Biochemist: How does the starting nanobody sit on its target, a tRNA-binding domain-containing protein from Actinomycetota?

Target: MTNEQRKPDCDPTGFFDADIRVGRVLSVEEFPEARKPAYKLKADFGPVGILQTSAQITNYRPEDLKDRLVIGVVNLGRKRIAGFTSEFLVLGSYDADGLVHLLSPEDSATPGDVIG

Starting nanobody: QVQLVESGGGLVQAGGSLRLSCAASGFPFSSYSMAWFRRAPGKEREFVAAIDKIIGQTFYTDSVKGRFTISRDHAKNTVSLQMNSLRPEDTAVYYCAADSWGDEGTEPEEWEYWGQGTRVTVSA

Computed backbone of the complex, before any changes:
Amino acid sequence: MTNEQRKPDCDPTGFFDADIRVGRVLSVEEFPEARKPAYKLKADFGPVGILQTSAQITNYRPEDLKDRLVIGVVNLGRKRIAGFTSEFLVLGSYDADGLVHLLSPEDSATPGDVIG
Amino acid sequence: QVQLVESGGGLVQAGGSLRLSCAASGFPFSSYSMAWFRRAPGKEREFVAAIDKIIGQTFYTDSVKGRFTISRDHAKNTVSLQMNSLRPEDTAVYYCAADSWGDEGTEPEEWEYWGQGTRVTVSA
């Protein structure tokens, strides 16, 4: 599917059933077992708790990710990837080269804030 | 219900070409990444190629790079594997797989849905 075509209309519950929260990155570790360059992340989602994931965002330096506010989907269940269990998806946009640019809330946002 | 149906397998001489096709139904095709795996006699399933659901980025195991091409057709809900310069080592049952998470992992348990496979035999 190219980015030039709008997806078909969907039931709004497809969006509203996703639990999307502000998180803060607590730690960034290398993920050498991953087939594509990736990091292991832990993030604080406030009352939801601390969750982990893997993300293909090695275009960022780890020091630029630590303490960064991010947007994550926290209720998709768990997925095992190269021996690592992911518990959320971090959100970003893809540019023309396929690089990810993270979504970030305004600085006043707090971990656990609901996205809607 | 989800169905993945492979076709296009057969017998081909080394150096030849085959095109495999996988018809998908029972799920929103554009929301899934697609892959091909293969199982040679006496071996476990191994990753061959994948195409992601977001931007259509492709990935290949090293032994097939430059020889195999994965592609998808959203109008027909199909994913294809063009296999060129075939070698006897490519002999296997080829499986189509689909996954909604978008992480194109190489382990079979990382993929949600599977077809029944199509046999490819490459003779010397």

Structural biologist: All structures and binding outcomes here are computed, not measured. Numbering runs sequentially along each chain, with no antibody scheme.

In CDR3, Trp101 lies against target Leu76, Lys79 and Leu89, and Asp99 forms a salt bridge with that lysine. Asp103 and Glu110 meet target Ile81, and Thr106 meets target Arg35. In CDR2, Ile54 and Ile55 rest on target Tyr94, and Phe59 on target Arg35 and Lys36. Framework His74 reaches target Met1.

Biochemist: What do p.Thr106Ser, p.Glu107Tyr and p.Glu110Asp do together in CDR3?

Structural biologist: Predicted affinity increases, making this variant the current lead. Glu107 has no stable partner, whereas Tyr107 contacts target Ala82. Ser106 still meets target Arg35, and Asp110 retains the contacts with target Lys79, Ile81 and Ala82. Binder Asp103 adds a backbone hydrogen bond to target Gln56. The aromatic packing may help, but no single change can take the credit.

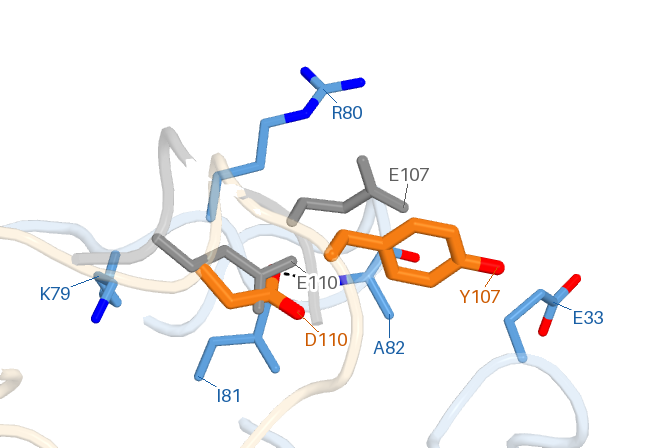
Changes p.Glu110Asp and p.Glu107Tyr, with old side chains gray, new ones orange, and target residues including Lys79 and Ala82 blue. Only one of the repeated predictions is pictured each time, with dashes for its possible hydrogen bonds; some don't hold up in repeat predictions, and the text doesn't count them.

Biochemist: And p.Asp110Phe?

Structural biologist: It is computed to be unfavorable. Asp110 hydrogen-bonds through its backbone to target Lys79, touches target Ile81 and bonds to the backbone of target Ala82. A phenyl ring cannot make that last bond, a plausible cost, though the variant has no reliable pose.

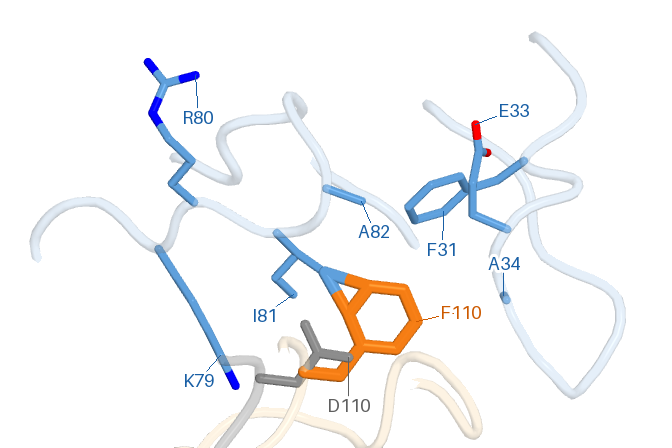
The p.Asp110Phe change beside target Lys79, Ile81 and Ala82.

Biochemist: What about p.Trp101Glu?

Structural biologist: Predicted affinity decreases sharply. In the current lead, the indole covers target Leu76, Lys79, Ser86 and Leu89. The glutamate variant cannot be placed with confidence; a small charged group probably suits this largely nonpolar patch poorly.

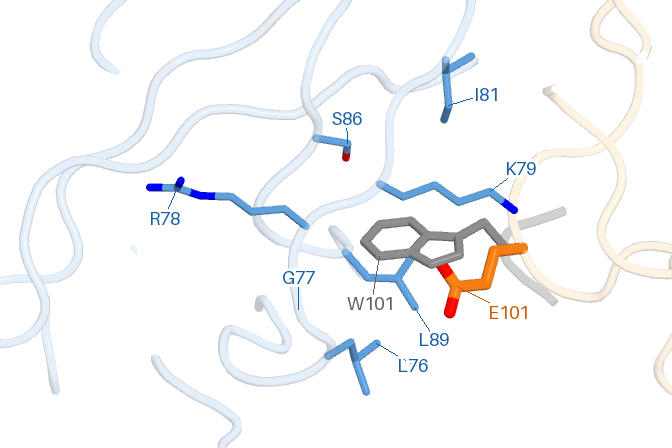
Target Leu76, Lys79 and Leu89 around p.Trp101Glu.

Biochemist: How does p.Gly102Pro fare next door?

Structural biologist: It is computed to be favorable and joins the current lead. Glycine has no lasting contact, while proline rests against target Leu89 and may also stiffen the loop. The gain comes even though binder Asp103 loses its bond to target Gln56 and its packing against target Ile81.

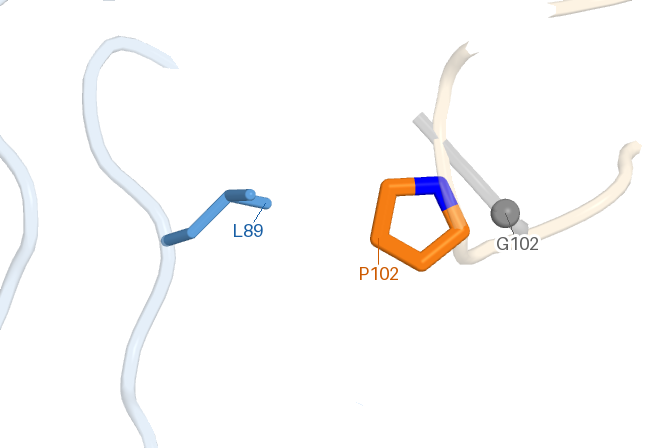
The p.Gly102Pro change with target Leu89.

Biochemist: What happens with p.Asp103Asn?

Structural biologist: Predicted affinity is essentially unchanged, so aspartate stays. Asp103 touches target Gln56, whereas Asn103 touches target Ile81. Nearby contacts with target Arg35 rearrange, and binder Tyr107 loses a hydrogen bond to target Glu33. Gains and losses may cancel.

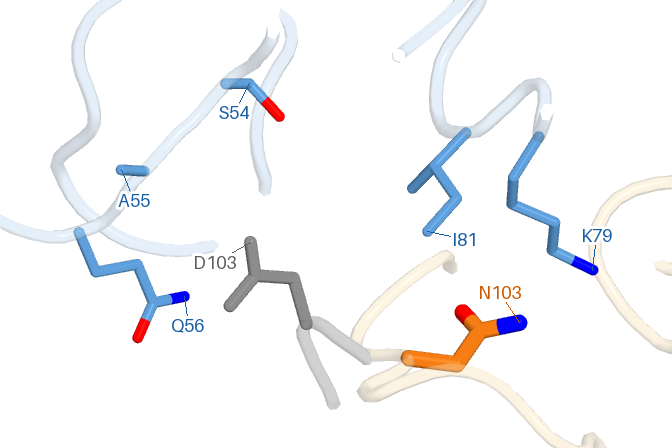
Target Gln56 and Ile81 near p.Asp103Asn.

Biochemist: And p.Trp101Asn?

Structural biologist: That is computed to be strongly unfavorable, with no dependable pose. Asparagine is neutral but presumably too small and polar to replace the indole across target Leu76, Lys79, Ser86 and Leu89.

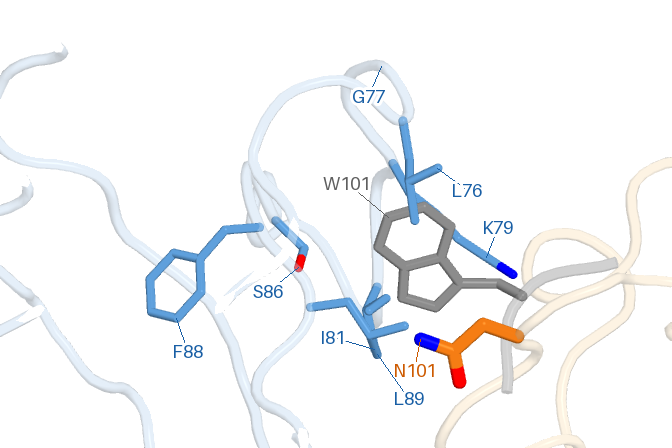
The p.Trp101Asn change amid target Leu76, Lys79 and Leu89.

Biochemist: Suppose p.Ile54Pro and p.Gln57Arg in CDR2 accompany p.Trp101Asp?

Structural biologist: Predicted affinity decreases greatly. In the current lead, Ile54 meets target Tyr94, while Gln57 only grazes target Asp97 and Gly98. The new contacts are uncertain. Losing the tryptophan's packing could suffice, judging from the single changes, but the CDR2 effects cannot be separated.

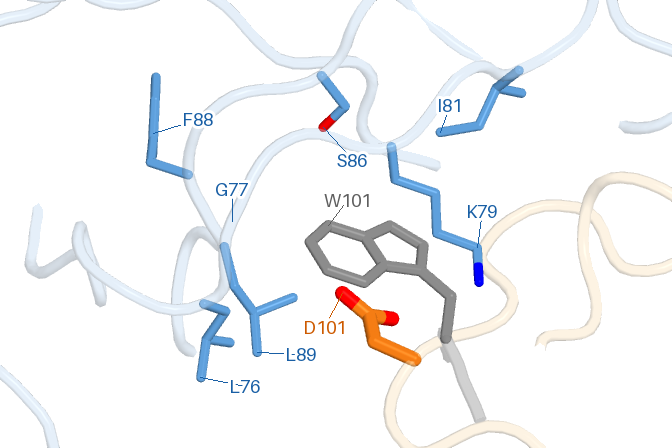
The p.Trp101Asp change with target Leu76, Lys79 and Leu89.

Biochemist: What of p.Ile55Lys, p.Glu104Arg and p.Asp110Tyr?

Structural biologist: The combination is computed to be highly unfavorable. It puts at risk Ile55's packing against target Tyr94, Glu104's salt bridge with target Lys36 and Asp110's bond to target Ala82. Added positive charge may also suit this basic surface poorly, but without a trustworthy pose the cause stays open.

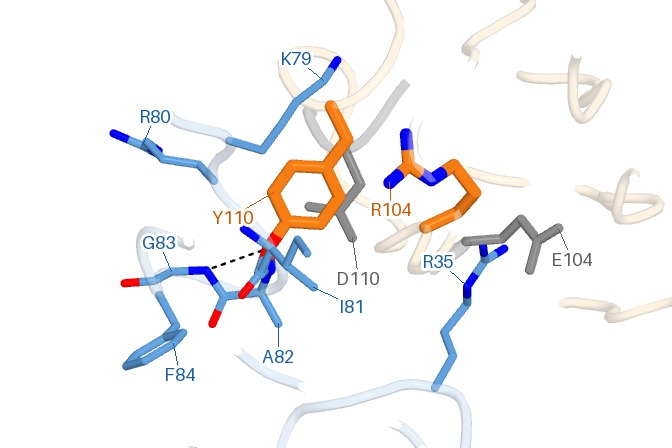
Changes p.Asp110Tyr and p.Glu104Arg with target Arg35, Lys79 and Ala82.

Biochemist: How does p.Trp101Leu compare with the current lead?

Structural biologist: There is a large decrease in predicted affinity. Leucine still reaches target Leu76 and Lys79, but misses target Ser86 and Leu89. Hydrophobicity alone seems insufficient without the ring's breadth.

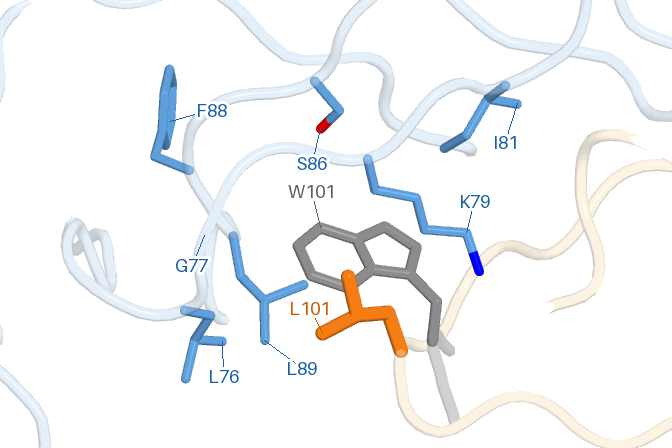
Target Leu76, Lys79, Ser86 and Leu89 surrounding p.Trp101Leu.

Biochemist: And p.Trp101Tyr?

Structural biologist: Predicted affinity decreases, though less severely. Tyrosine retains target Lys79, Ser86 and Leu89, adds target Ile81 and hydrogen-bonds to the serine, but loses target Leu76. An aromatic ring appears to substitute in part, with the larger indole fitting better.

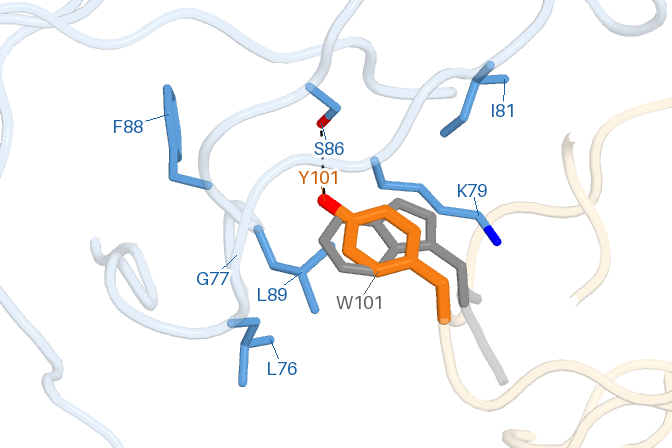
The p.Trp101Tyr change beside target Leu76, Ile81 and Ser86.

Biochemist: What does p.Asp103Glu do?

Structural biologist: It is computed to be about neutral and is not kept. The longer side chain still touches target Gln56 and adds hydrogen bonds to target Ser54 and the backbone of target Ala55 and Gln56. The cost of shedding water and ordering a flexible chain may offset them.

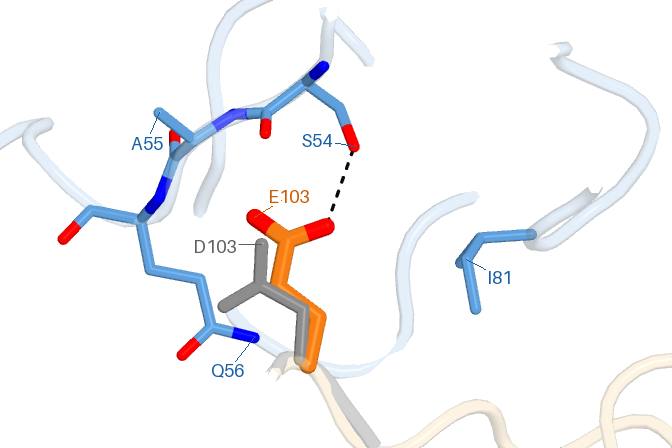
Target Ser54, Ala55 and Gln56 alongside p.Asp103Glu.

Biochemist: And p.Glu104Ile?

Structural biologist: Predicted affinity increases, and this variant becomes the current lead. The salt bridge to target Lys36 disappears, and isoleucine only brushes target Lys36 and Gln56, so its own contacts do not explain the gain. Binder Trp101 now also reaches target Phe88, suggesting that the loop settles differently.

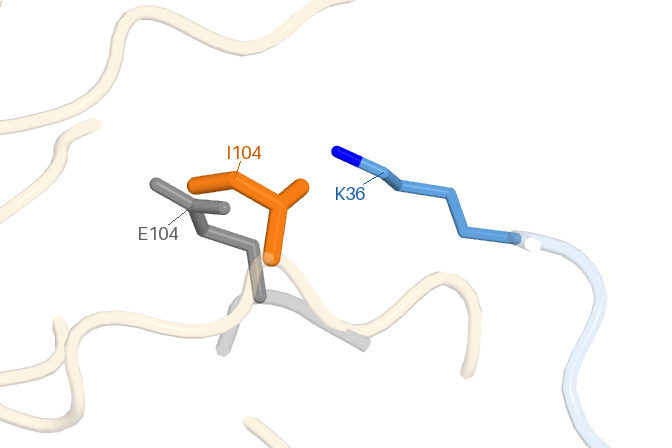
The p.Glu104Ile change near target Lys36.

Biochemist: What follows from p.Tyr107Gln?

Structural biologist: The change is computed to be unfavorable. Tyr107 lies against target Arg35 and Ala82 and hydrogen-bonds to the backbone of target Glu33. Glutamine holds no persistent contact, probably because it lacks the ring's surface and reach.

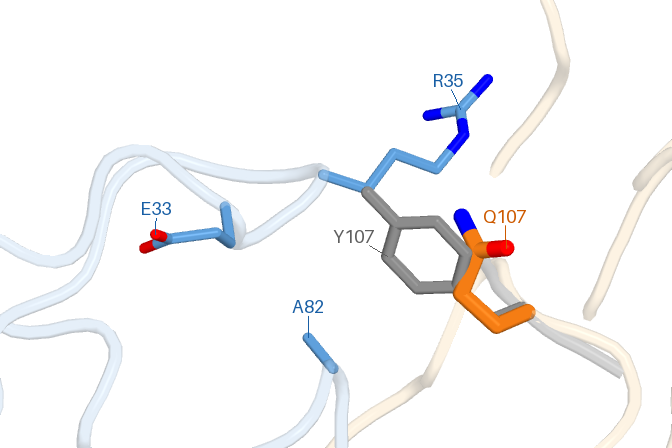
Target Glu33, Arg35 and Ala82 around p.Tyr107Gln.

Biochemist: How about p.Ile54Glu, p.Asp99Pro and p.Tyr107Ile together?

Structural biologist: Predicted affinity decreases steeply, and no convincing pose emerges. The changes replace a nonpolar partner of target Tyr94 with a charge, remove the acid paired with target Lys79, and take away the ring beside target Arg35. Any of these could contribute.

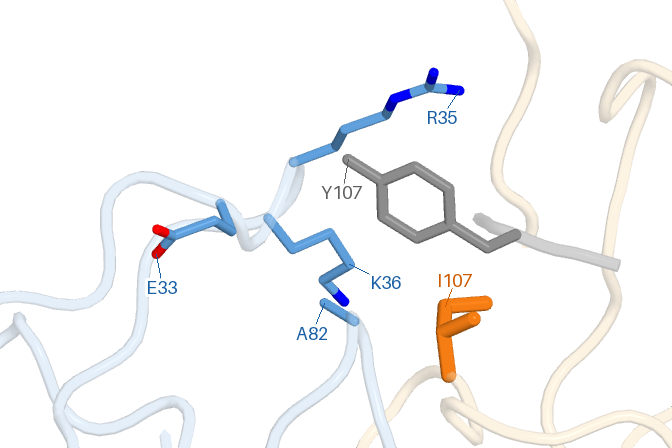
The p.Tyr107Ile change, overlaid on the earlier design's pose, with target Glu33, Arg35 and Ala82.

Biochemist: And p.Asp103Thr, p.Ile104Leu and p.Tyr107His?

Structural biologist: This set is computed to be very unfavorable. Thr103 preserves the contact with target Gln56, but Leu104 loses isoleucine's faint contacts, and His107 merely skims target Ala82. Losing tyrosine's interactions probably matters, although the variant does not isolate that.

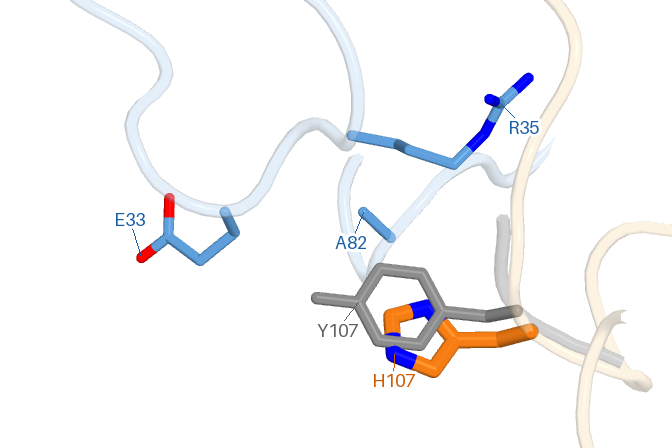
The p.Tyr107His change near target Glu33, Arg35 and Ala82.

Biochemist: What does p.Tyr107Asp do alone?

Structural biologist: Predicted affinity decreases. Aspartate gives up target Glu33 and Arg35 and only grazes target Ala82 and Gly83. It forms no salt bridge with the arginine, perhaps because it is too short.

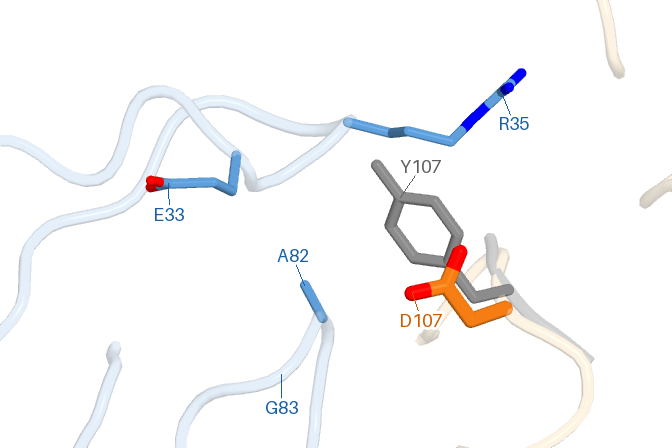
Target Arg35, Ala82 and Gly83 beside p.Tyr107Asp.

Biochemist: And p.Asp110Thr?

Structural biologist: It brings a large decrease in predicted affinity. Threonine keeps the backbone bond to target Lys79 and the packing against target Ile81, but loses the bond to target Ala82. Binder Trp101 also loses contact with target Ile81 and Phe88. The carboxylate may therefore help position the whole loop.

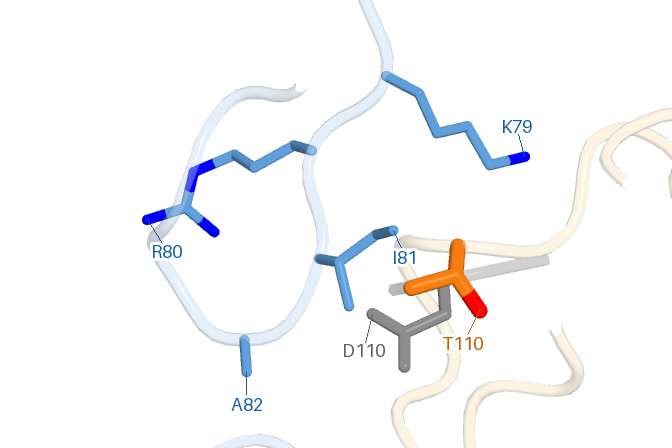
The p.Asp110Thr change with target Lys79, Ile81 and Ala82.

Biochemist: Which design ranks highest overall?

Structural biologist: The one carrying p.Gly102Pro, p.Glu104Ile, p.Thr106Ser, p.Glu107Tyr and p.Glu110Asp. Its predicted affinity is far above the start's, and its interface is modelled with confidence.

Final nanobody: QVQLVESGGGLVQAGGSLRLSCAASGFPFSSYSMAWFRRAPGKEREFVAAIDKIIGQTFYTDSVKGRFTISRDHAKNTVSLQMNSLRPEDTAVYYCAADSWPDIGSYPEDWEYWGQGTRVTVSA

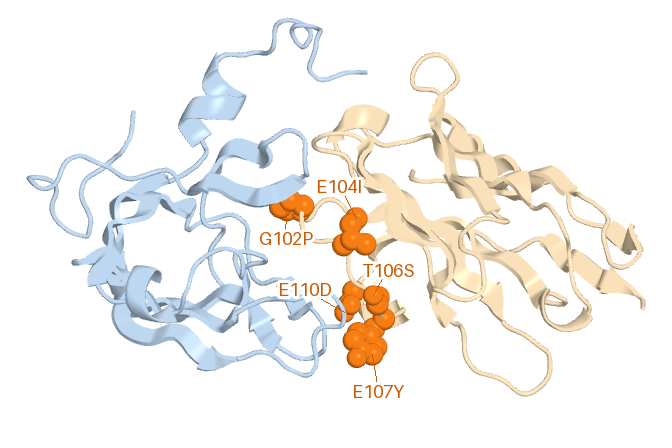
The final complex, with the target pale blue, the binder pale orange and side chains differing from the start as orange spheres.

Biochemist: So what does this target want from a binder?

Structural biologist: The predictions favor a CDR3 built around Trp101, spanning the patch around target Leu76, Lys79 and Leu89; Tyr107, reaching target Glu33, Arg35 and Ala82; and Asp110, bonding to the backbone of target Ala82. They also prefer proline to glycine at 102 and isoleucine to glutamate at 104, while 103 tolerates aspartate, asparagine or glutamate. Asp99's salt bridge and the CDR2 isoleucines on target Tyr94 persist, though no variant isolates their value.

They disfavor smaller side chains at 101, especially nonaromatic ones, giving up tyrosine at 107, and removing the carboxylate at 110. Extra hydrogen bonds or a salt bridge do not by themselves ensure higher predicted affinity.